Target, a DUF1573 domain-containing protein: MKQYVFFLSLAFLLVGCHDKKSQVALLVQDIEKEYQYDQLPDSLRPQIAVEQPVRDLGCFNNTKVRKTVFSFTNTGKAPLILHDVHGHCGCVKTEFSKQPILPNQKGKIVVIYDGKEYEKGKFVKSIVINSNAVSRYYNLQIKGETK

Starting design, a 94-residue minibinder: GREEARALWKEIVARMVGPEMVPKYSKRFEAVLENMNMENLLNWLRSFLALIKSGAYDGESAQEKRKIFLMFLAGLLNSALADVFAAEDASDNN

The two are predicted to dock like this:
Amino acid sequence: MKQYVFFLSLAFLLVGCHDKKSQVALLVQDIEKEYQYDQLPDSLRPQIAVEQPVRDLGCFNNTKVRKTVFSFTNTGKAPLILHDVHGHCGCVKTEFSKQPILPNQKGKIVVIYDGKEYEKGKFVKSIVINSNAVSRYYNLQIKGETK
Amino acid sequence: GREEARALWKEIVARMVGPEMVPKYSKRFEAVLENMNMENLLNWLRSFLALIKSGAYDGESAQEKRKIFLMFLAGLLNSALADVFAAEDASDNN
Repeated sequence: MKQYVFFLSLAFLLVGCHDKKSQVALLVQDIEKEYQYDQLPDSLRPQIAVEQPVRDLGCFNNTKVRKTVFSFTNTGKAPLILHDVHGHCGCVKTEFSKQPILPNQKGKIVVIYDGKEYEKGKFVKSIVINSNAVSRYYNLQIKGETK
Repeated sequence: GREEARALWKEIVARMVGPEMVPKYSKRFEAVLENMNMENLLNWLRSFLALIKSGAYDGESAQEKRKIFLMFLAGLLNSALADVFAAEDASDNN
């Protein structure tokens, strides 16, 4: 049964999944257009406060994966929404809080460094948070050294 | 369940933008109900309602409260979208 799974997979991929993504994505787009007409005052907008925004991963063998977690708080008065968190290197993978972070609540960004296919030595990698906060683009940094 | 989520939602709408606005956002909220993890949805609805009831927005204008409400709804819709993507990625062949 395992050798001809591709026919079942193809049929499965063609059924239904695209419609749900498109429907929900259009609703997201519509609501974001609606609230862009009336900007909140800066004093009411979400604000990101990150604990230790520069993280040193130490010295390690480049075959090892390193994980670090940035904790942050919404210090503003409106719900904070992270739109995207990304690094500029394929060696950096991110996961982040997708739900609203309410005022005075905490969220997390997980950053995973995998340098197996990259040059050994000292590194510094930037990660950018894109959000609805006053600081729409917020920079994080990881650094370390692989051997 | 869904009935609790709808009740919490209607109260949030009533307090932030007025009860007459429930029909305006009904389609968007039903998309959230259909696609978002129910326990997460209930937790966020209860948390936001508790924040509203604490008086966090009592000094804000109607227009400011509307924008805060719309940001919350946008966040729920984005979470529902993420859950749709996760469900599709988790689908396995037999």

The site had two main parts. One was a helical stretch of the target, where hydrophobic Val24, Leu27, Val28, Ile31 and Tyr35 lay among charged Lys21, Glu32 and Glu34, followed by a loop carrying Asp38 and Leu40. The other was a loop surface formed by target Lys77 to Pro79 and Gln99 to Pro103. The binder's helix 4 touched both parts, with helix 2 supporting it on the helical side and helix 3 on the loop side. Nothing here was measured at the bench: the structures and all effects on binding were computed.

If I had to sum up the predicted effect of Leu51Phe + Leu77His in a word, it would be neutral. In binder helix 3, Phe51 rested against target Pro103 just as the leucine had. In helix 4, His77 kept target Leu27 and Ile31 and added Val28. Elsewhere, binder Glu60 gained a salt bridge to target Lys77, while binder Arg28 and Trp44 lost their packing against target Ile31 and Pro100, respectively. The starting design remained the running best.

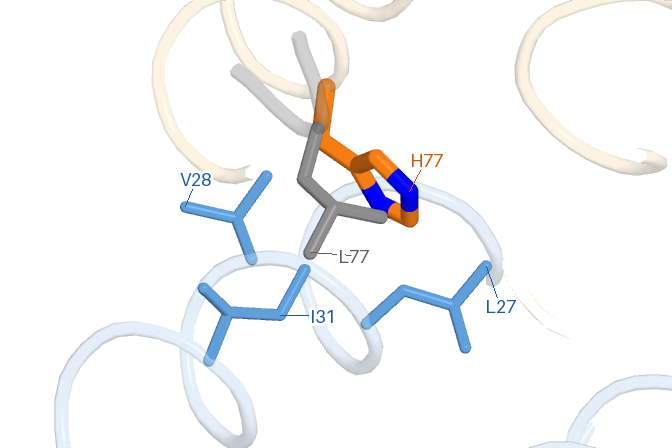
Leu77His, with the old side chain in gray, the new one in orange, and target Leu27, Val28 and Ile31 in blue. These views use one predicted model apiece and draw its polar contacts as dashes; the discussion ignores those that don't recur across predictions.

With Arg66His, predicted affinity was retained from the running best. The arginine, in helix 4, had formed a salt bridge with target Glu34, which the shorter, mostly uncharged histidine hardly reached. Binder Lys24 and Arg28 also paired with that glutamate, which may explain why this bridge was dispensable.

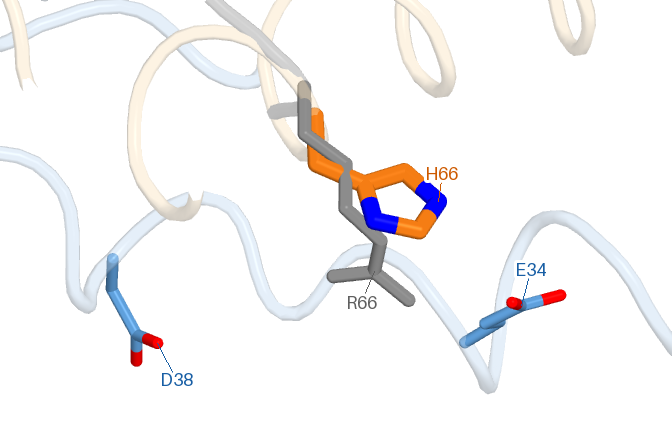
Arg66His beside target Glu34 and Asp38.

Ile68Leu + Glu88Ala appeared inconsequential for modelled binding. Both positions were in helix 4. Residue 68 traded target Leu40 for Ala78, so it still had a nonpolar partner. Ala88 gave up the salt bridge to target Lys21 and only grazed that residue, while binder Glu60 picked up a bridge to target Lys77. Either both changes were mild or their effects offset each other.

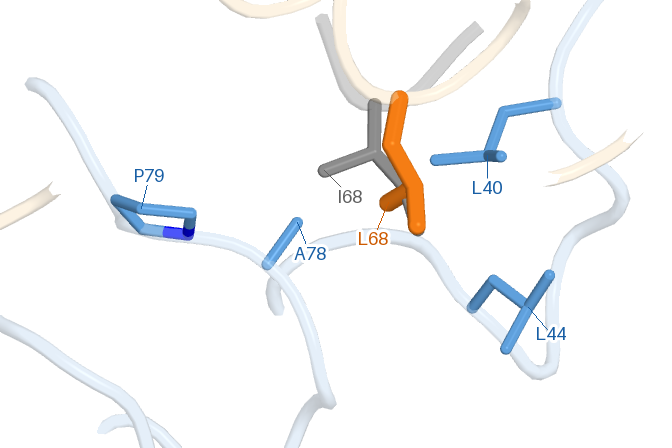
Ile68Leu among target Leu40, Leu44, Ala78 and Pro79.

Ile68Asn was strongly unfavorable for predicted binding. The isoleucine had sat against target Leu40, but the variant could not be placed on the target reliably, so there were no new contacts to interpret. Since leucine had been tolerated here, my inference is that the position needed a hydrophobic side chain. Burying an amide without hydrogen-bond partners is costly.

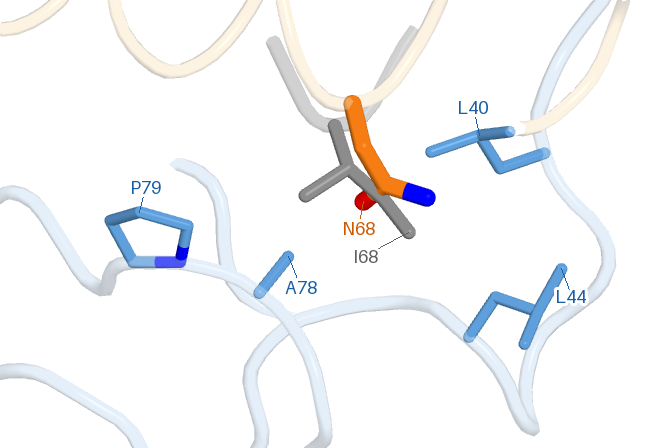
Ile68Asn with target Leu40, Leu44, Ala78 and Pro79.

The computed verdict on Phe72Arg was severely detrimental. From helix 4, the phenylalanine had contacted target Pro79, Pro100 and Leu102, a nonpolar patch well suited to an aromatic ring. The arginine variant gave no trustworthy bound arrangement. Most likely the patch could not accommodate a charged group that had to shed its water and found no counter-charge there.

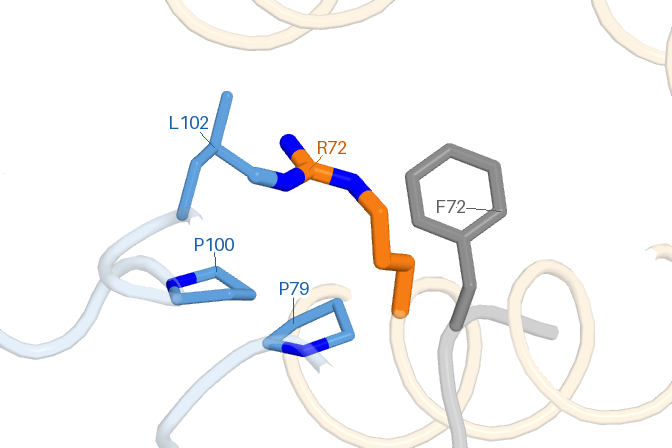
Phe72Arg at target Pro79, Pro100 and Leu102.

Leu51Pro + Lys67Arg was expected to lower affinity for the target. Pro51 lost the leucine's contact with target Pro103 and found no lasting replacement. Arg67, in helix 4, kept the lysine's contact with target Leu40 and added Gln39. I would suspect the proline, which lacks a backbone NH and could have distorted helix 3, but neither change was tried alone.

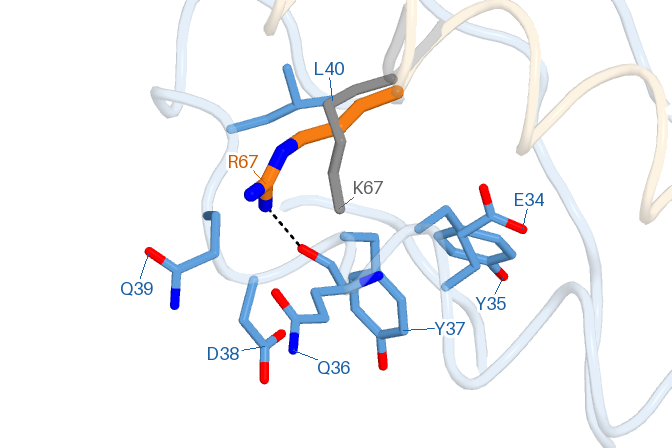
Lys67Arg along the target stretch from Glu34 to Leu40.

In a word, the prediction for Glu88Arg was neutral. The change replaced a salt bridge to target Lys21 with a positive charge close to that same lysine. A reversal like this should have hurt if the pair had been important, so it probably contributed little, as is common for salt bridges exposed to water.

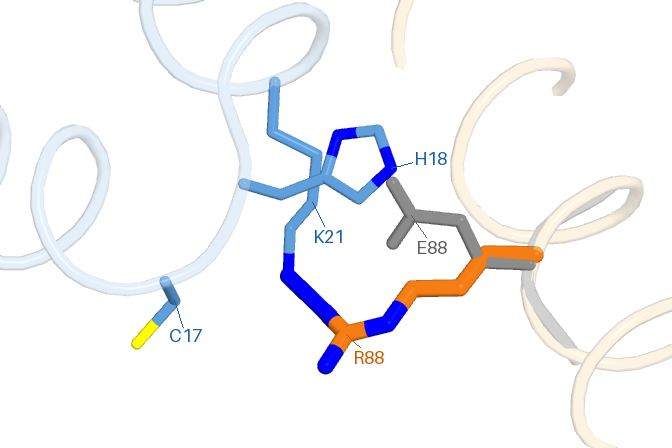
Glu88Arg near target Cys17, His18 and Lys21.

Glu88Leu left computed affinity level with the running best. Leucine still leaned on target Lys21, though it could not pair with the charge, and binder Tyr25 gained packing against target Glu34. With alanine, arginine and leucine all tolerated, position 88 seemed to have little chemical preference.

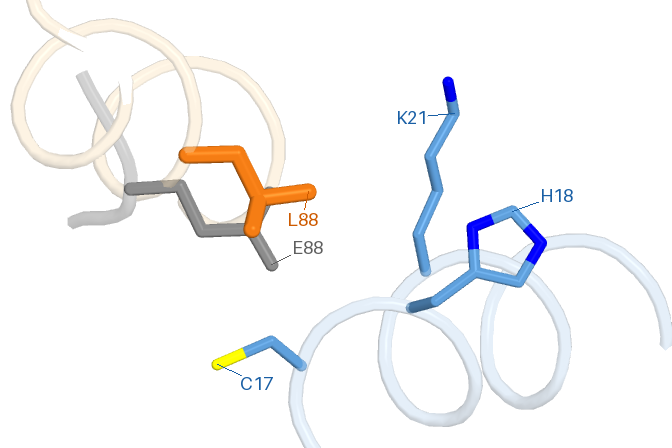
Glu88Leu near target Cys17, His18 and Lys21.

Phe85Glu appeared beneficial to binding in the model. In helix 4, both the old ring and the new glutamate lay against target Lys21, and binder Glu88 lost its salt bridge to that lysine. An acidic side chain may have suited this lysine-rich edge better than a large hydrophobic one. However, Glu85 showed no salt bridge of its own, so the contacts did not really explain the gain. This variant became the running best.

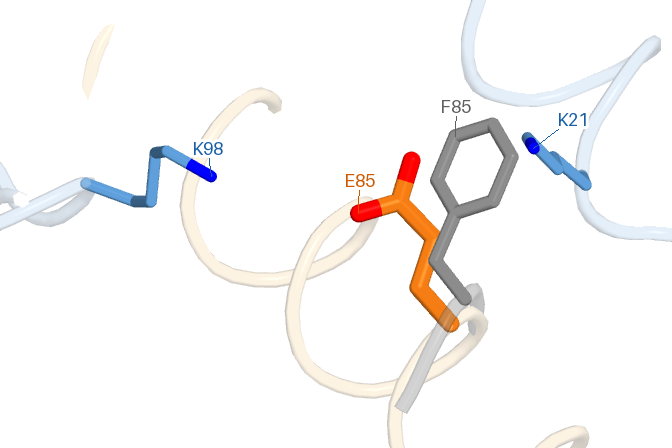
Phe85Glu with target Lys21 and Lys98.

Leu70Phe was predicted to be unfavorable for binding. The ring, in helix 4, touched the same target residues as the leucine: Ile31, Glu34 and Tyr35. The losses showed up in helix 2, where binder Lys24 lost its salt bridge and Tyr25 its hydrogen bond, both to target Glu34. The extra bulk plausibly disturbed the polar network around that glutamate, a reminder to check a changed residue's neighbors too.

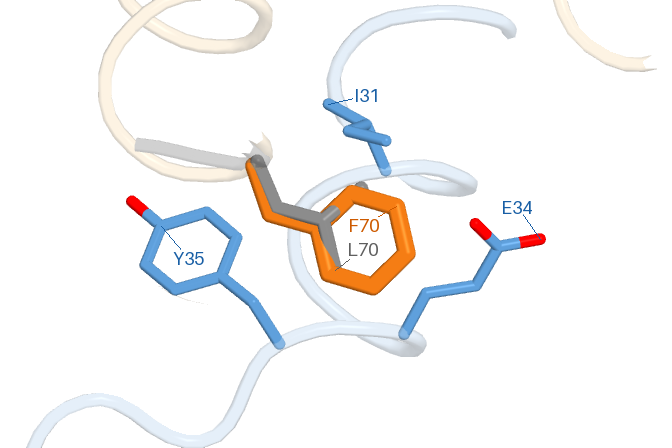
Leu70Phe against target Ile31, Glu34 and Tyr35.

For Glu64Asp, the modelled verdict was inconsequential. In the running best, this glutamate near the start of helix 4 touched target Leu40, Pro41 and Leu44. The shorter aspartate kept the charge and both leucine contacts, and losing Pro41 apparently cost little.

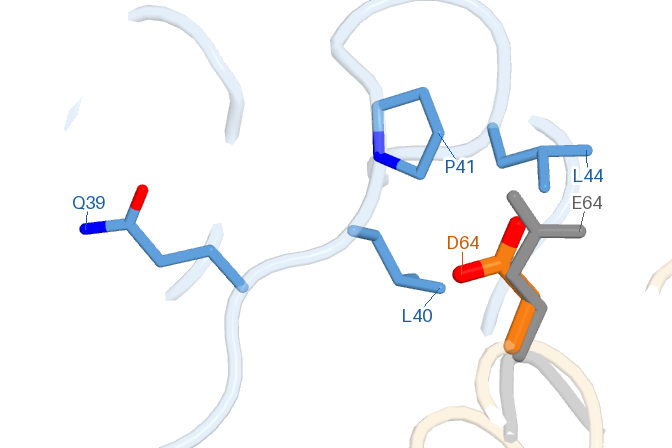
Glu64Asp beside target Gln39, Leu40, Pro41 and Leu44.

Arg66His + Leu77Val was expected to leave affinity intact. His66 gave up the arginine's salt bridges to target Glu34 and Asp38, while Val77 kept target Leu27 and exchanged Ile31 for Val28. Binder Arg28 and Asn35 gained contacts with target Leu27 and Val24, respectively, whereas binder Trp44, Leu70 and Asn78 lost theirs with target Leu102, Ile31 and Val28. The interface seems to have resettled with no net benefit, and neither change was kept.

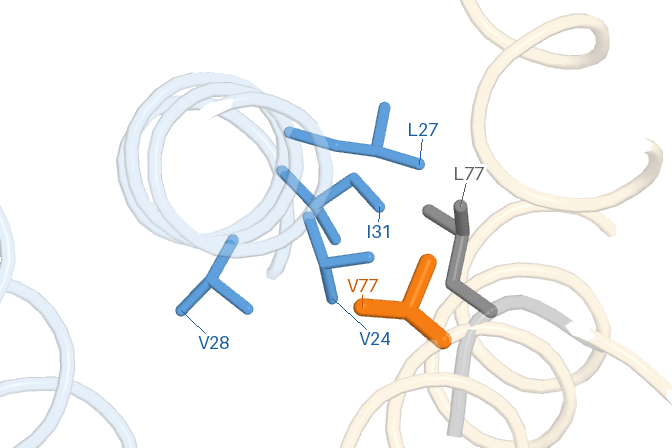
Leu77Val facing target Val24, Leu27, Val28 and Ile31.

My one-word summary of the prediction for Glu85Pro would be worse. Unlike the glutamate, proline held no consistent contact with target Lys21. Farther away, binder Trp44 came off target Leu102 and binder Ser79 came off target Gln99. Those distant losses would fit a proline disturbing helix 4 and shifting how the binder sat.

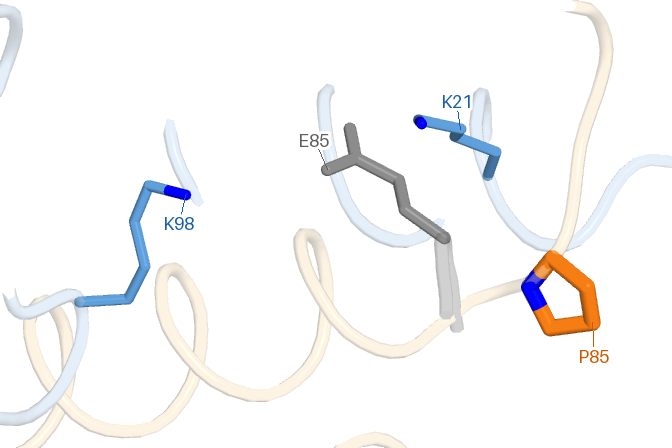
Glu85Pro with target Lys21 and Lys98.

With Trp44Gln + Asn78Arg, predicted affinity improved greatly over the running best. In helix 3, the tryptophan had lain across target Gln99, Leu102 and Gln105. Glutamine instead hydrogen-bonded to target Gln99 and to the backbone of Pro100, while also packing against that proline, and binder Asn40 gained a contact with Gln99. In helix 4, Arg78 kept the asparagine's contact with target Val28, turned its hydrogen bond with Glu32 into a salt bridge, and reached His83.

Both changes made chemical sense: an amide can satisfy a loop's exposed polar groups, and arginine can pack with its long stem while pairing its charged tip with an acid. Because they arrived together, I cannot divide the credit. Both were carried forward alongside Phe85Glu.

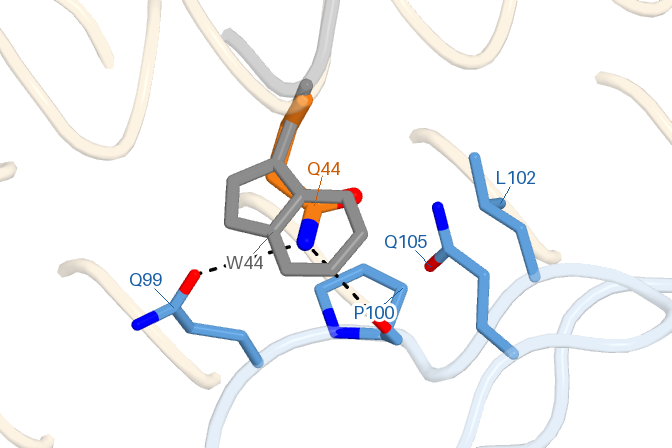
Trp44Gln at target Gln99, Pro100, Leu102 and Gln105.

Leu51Tyr appeared to make little difference to computed binding. Tyrosine kept the contact with target Pro103, and the backbone of binder Ala56 gained a hydrogen bond to target Lys77. Together with the earlier phenylalanine, this suggested that Pro103 accepted an aromatic partner without preferring it. Leucine stayed.

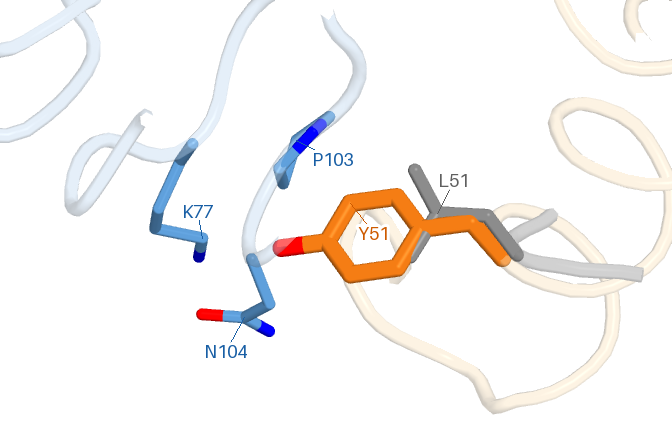
Leu51Tyr near target Lys77, Pro103 and Asn104.

Lys67Val was favorable for predicted binding. Where lysine had touched only target Leu40, valine nestled against Tyr35, Asp38 and Leu40. Binder Gln63 and Arg66 gained a hydrogen bond and a salt bridge, respectively, to target Asp38, and binder Glu64 gained a contact with target Pro41. In exchange, binder Met71 lost target Tyr37 and binder Ala74 lost target Tyr35. A compact nonpolar side chain may have let this end of helix 4 fit the loop more closely. The change joined the running best.

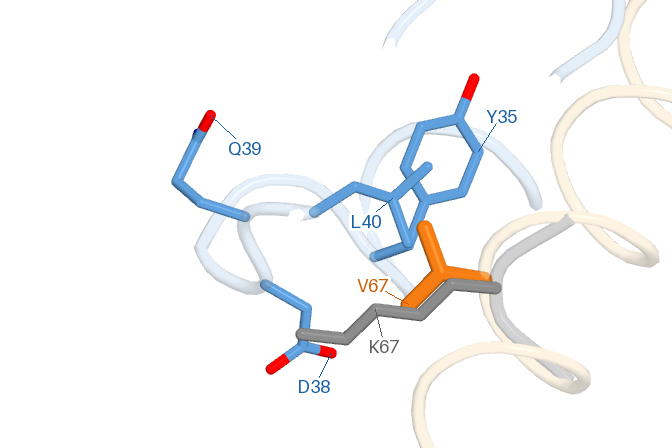
Lys67Val among target Tyr35, Asp38, Gln39 and Leu40.

Leu73Phe + Leu81Phe was expected to leave affinity about where it was. Both helix 4 positions kept their partners: target Ile31 for residue 73, and target Lys21, Val24 and Ala25 for residue 81. There seemed to be room for the rings, but they reached nothing new, and the leucines were retained.

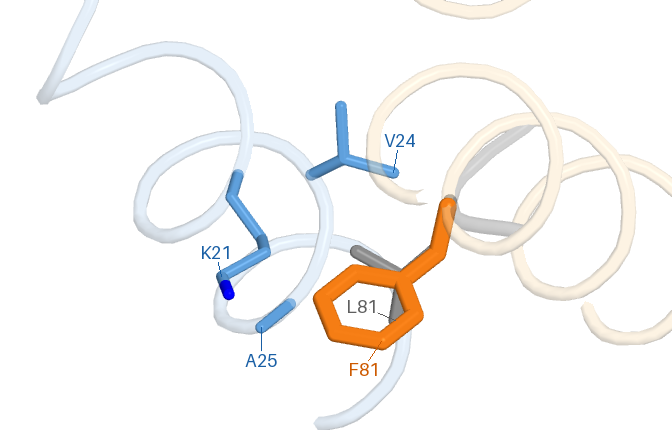
Leu81Phe against target Lys21, Val24 and Ala25.

The predicted verdict on Ala31Asp was inconsequential. The alanine, in binder helix 2, had only brushed target Leu27. Aspartate made fuller contact with it, while binder Tyr25 lost its packing against target Ile31. A carboxylate has little to offer a leucine, which may be why the added contact brought no gain.

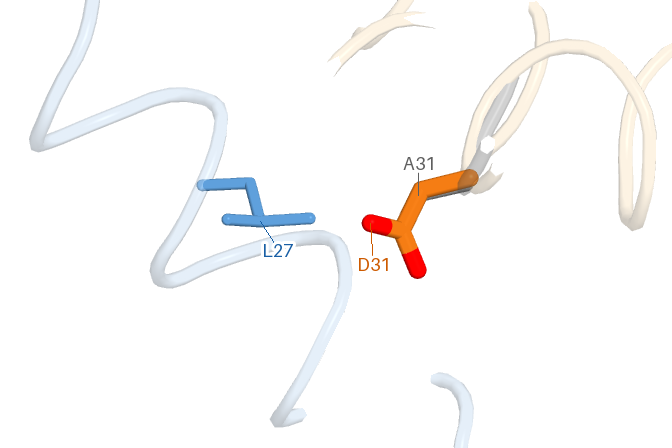
Ala31Asp next to target Leu27.

The best design overall carried Trp44Gln + Lys67Val + Asn78Arg + Phe85Glu. It was predicted to bind far better than the start, with a confidently modelled interface.

Its sequence: GREEARALWKEIVARMVGPEMVPKYSKRFEAVLENMNMENLLNQLRSFLALIKSGAYDGESAQEKRVIFLMFLAGLLRSALADVEAAEDASDNN

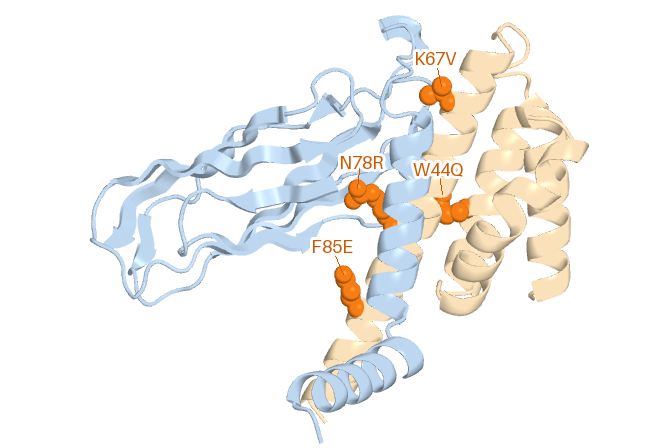
The whole final complex, with the target in pale blue, the binder in pale orange, and the side chains that differ from the start as orange spheres.

For this target, the predictions favored a hydrophobic face on binder helix 4. The strongest evidence was for a nonpolar residue at 68, near target Leu40, and for Phe72 on target Pro79, Pro100 and Leu102. Size also seemed to matter: compact valine beat lysine at 67, and leucine beat phenylalanine at 70, where binder Lys24 and Tyr25 engaged target Glu34 nearby. Binder leucines 73, 77 and 81 covered the target helix and were more forgiving.

Around that core, the predictions favored polar side chains matched to their surroundings. Binder Gln44, bonded to target Gln99 and the Pro100 backbone, and binder Arg78, bridged to target Glu32, were supported as a pair. Glutamate was the preferred residue tried at 85, beside target Lys21. By contrast, the salt bridges from binder positions 66 and 88 were dispensable where tested, and aromatic rings at 51, 73 and 81 brought no evident benefit.

The predictions argued most strongly against putting polar or charged groups into the core, as with Asn68 and Arg72. They also disfavored extra bulk at 70 and proline in the contacting helices, directly at 85 and possibly at 51.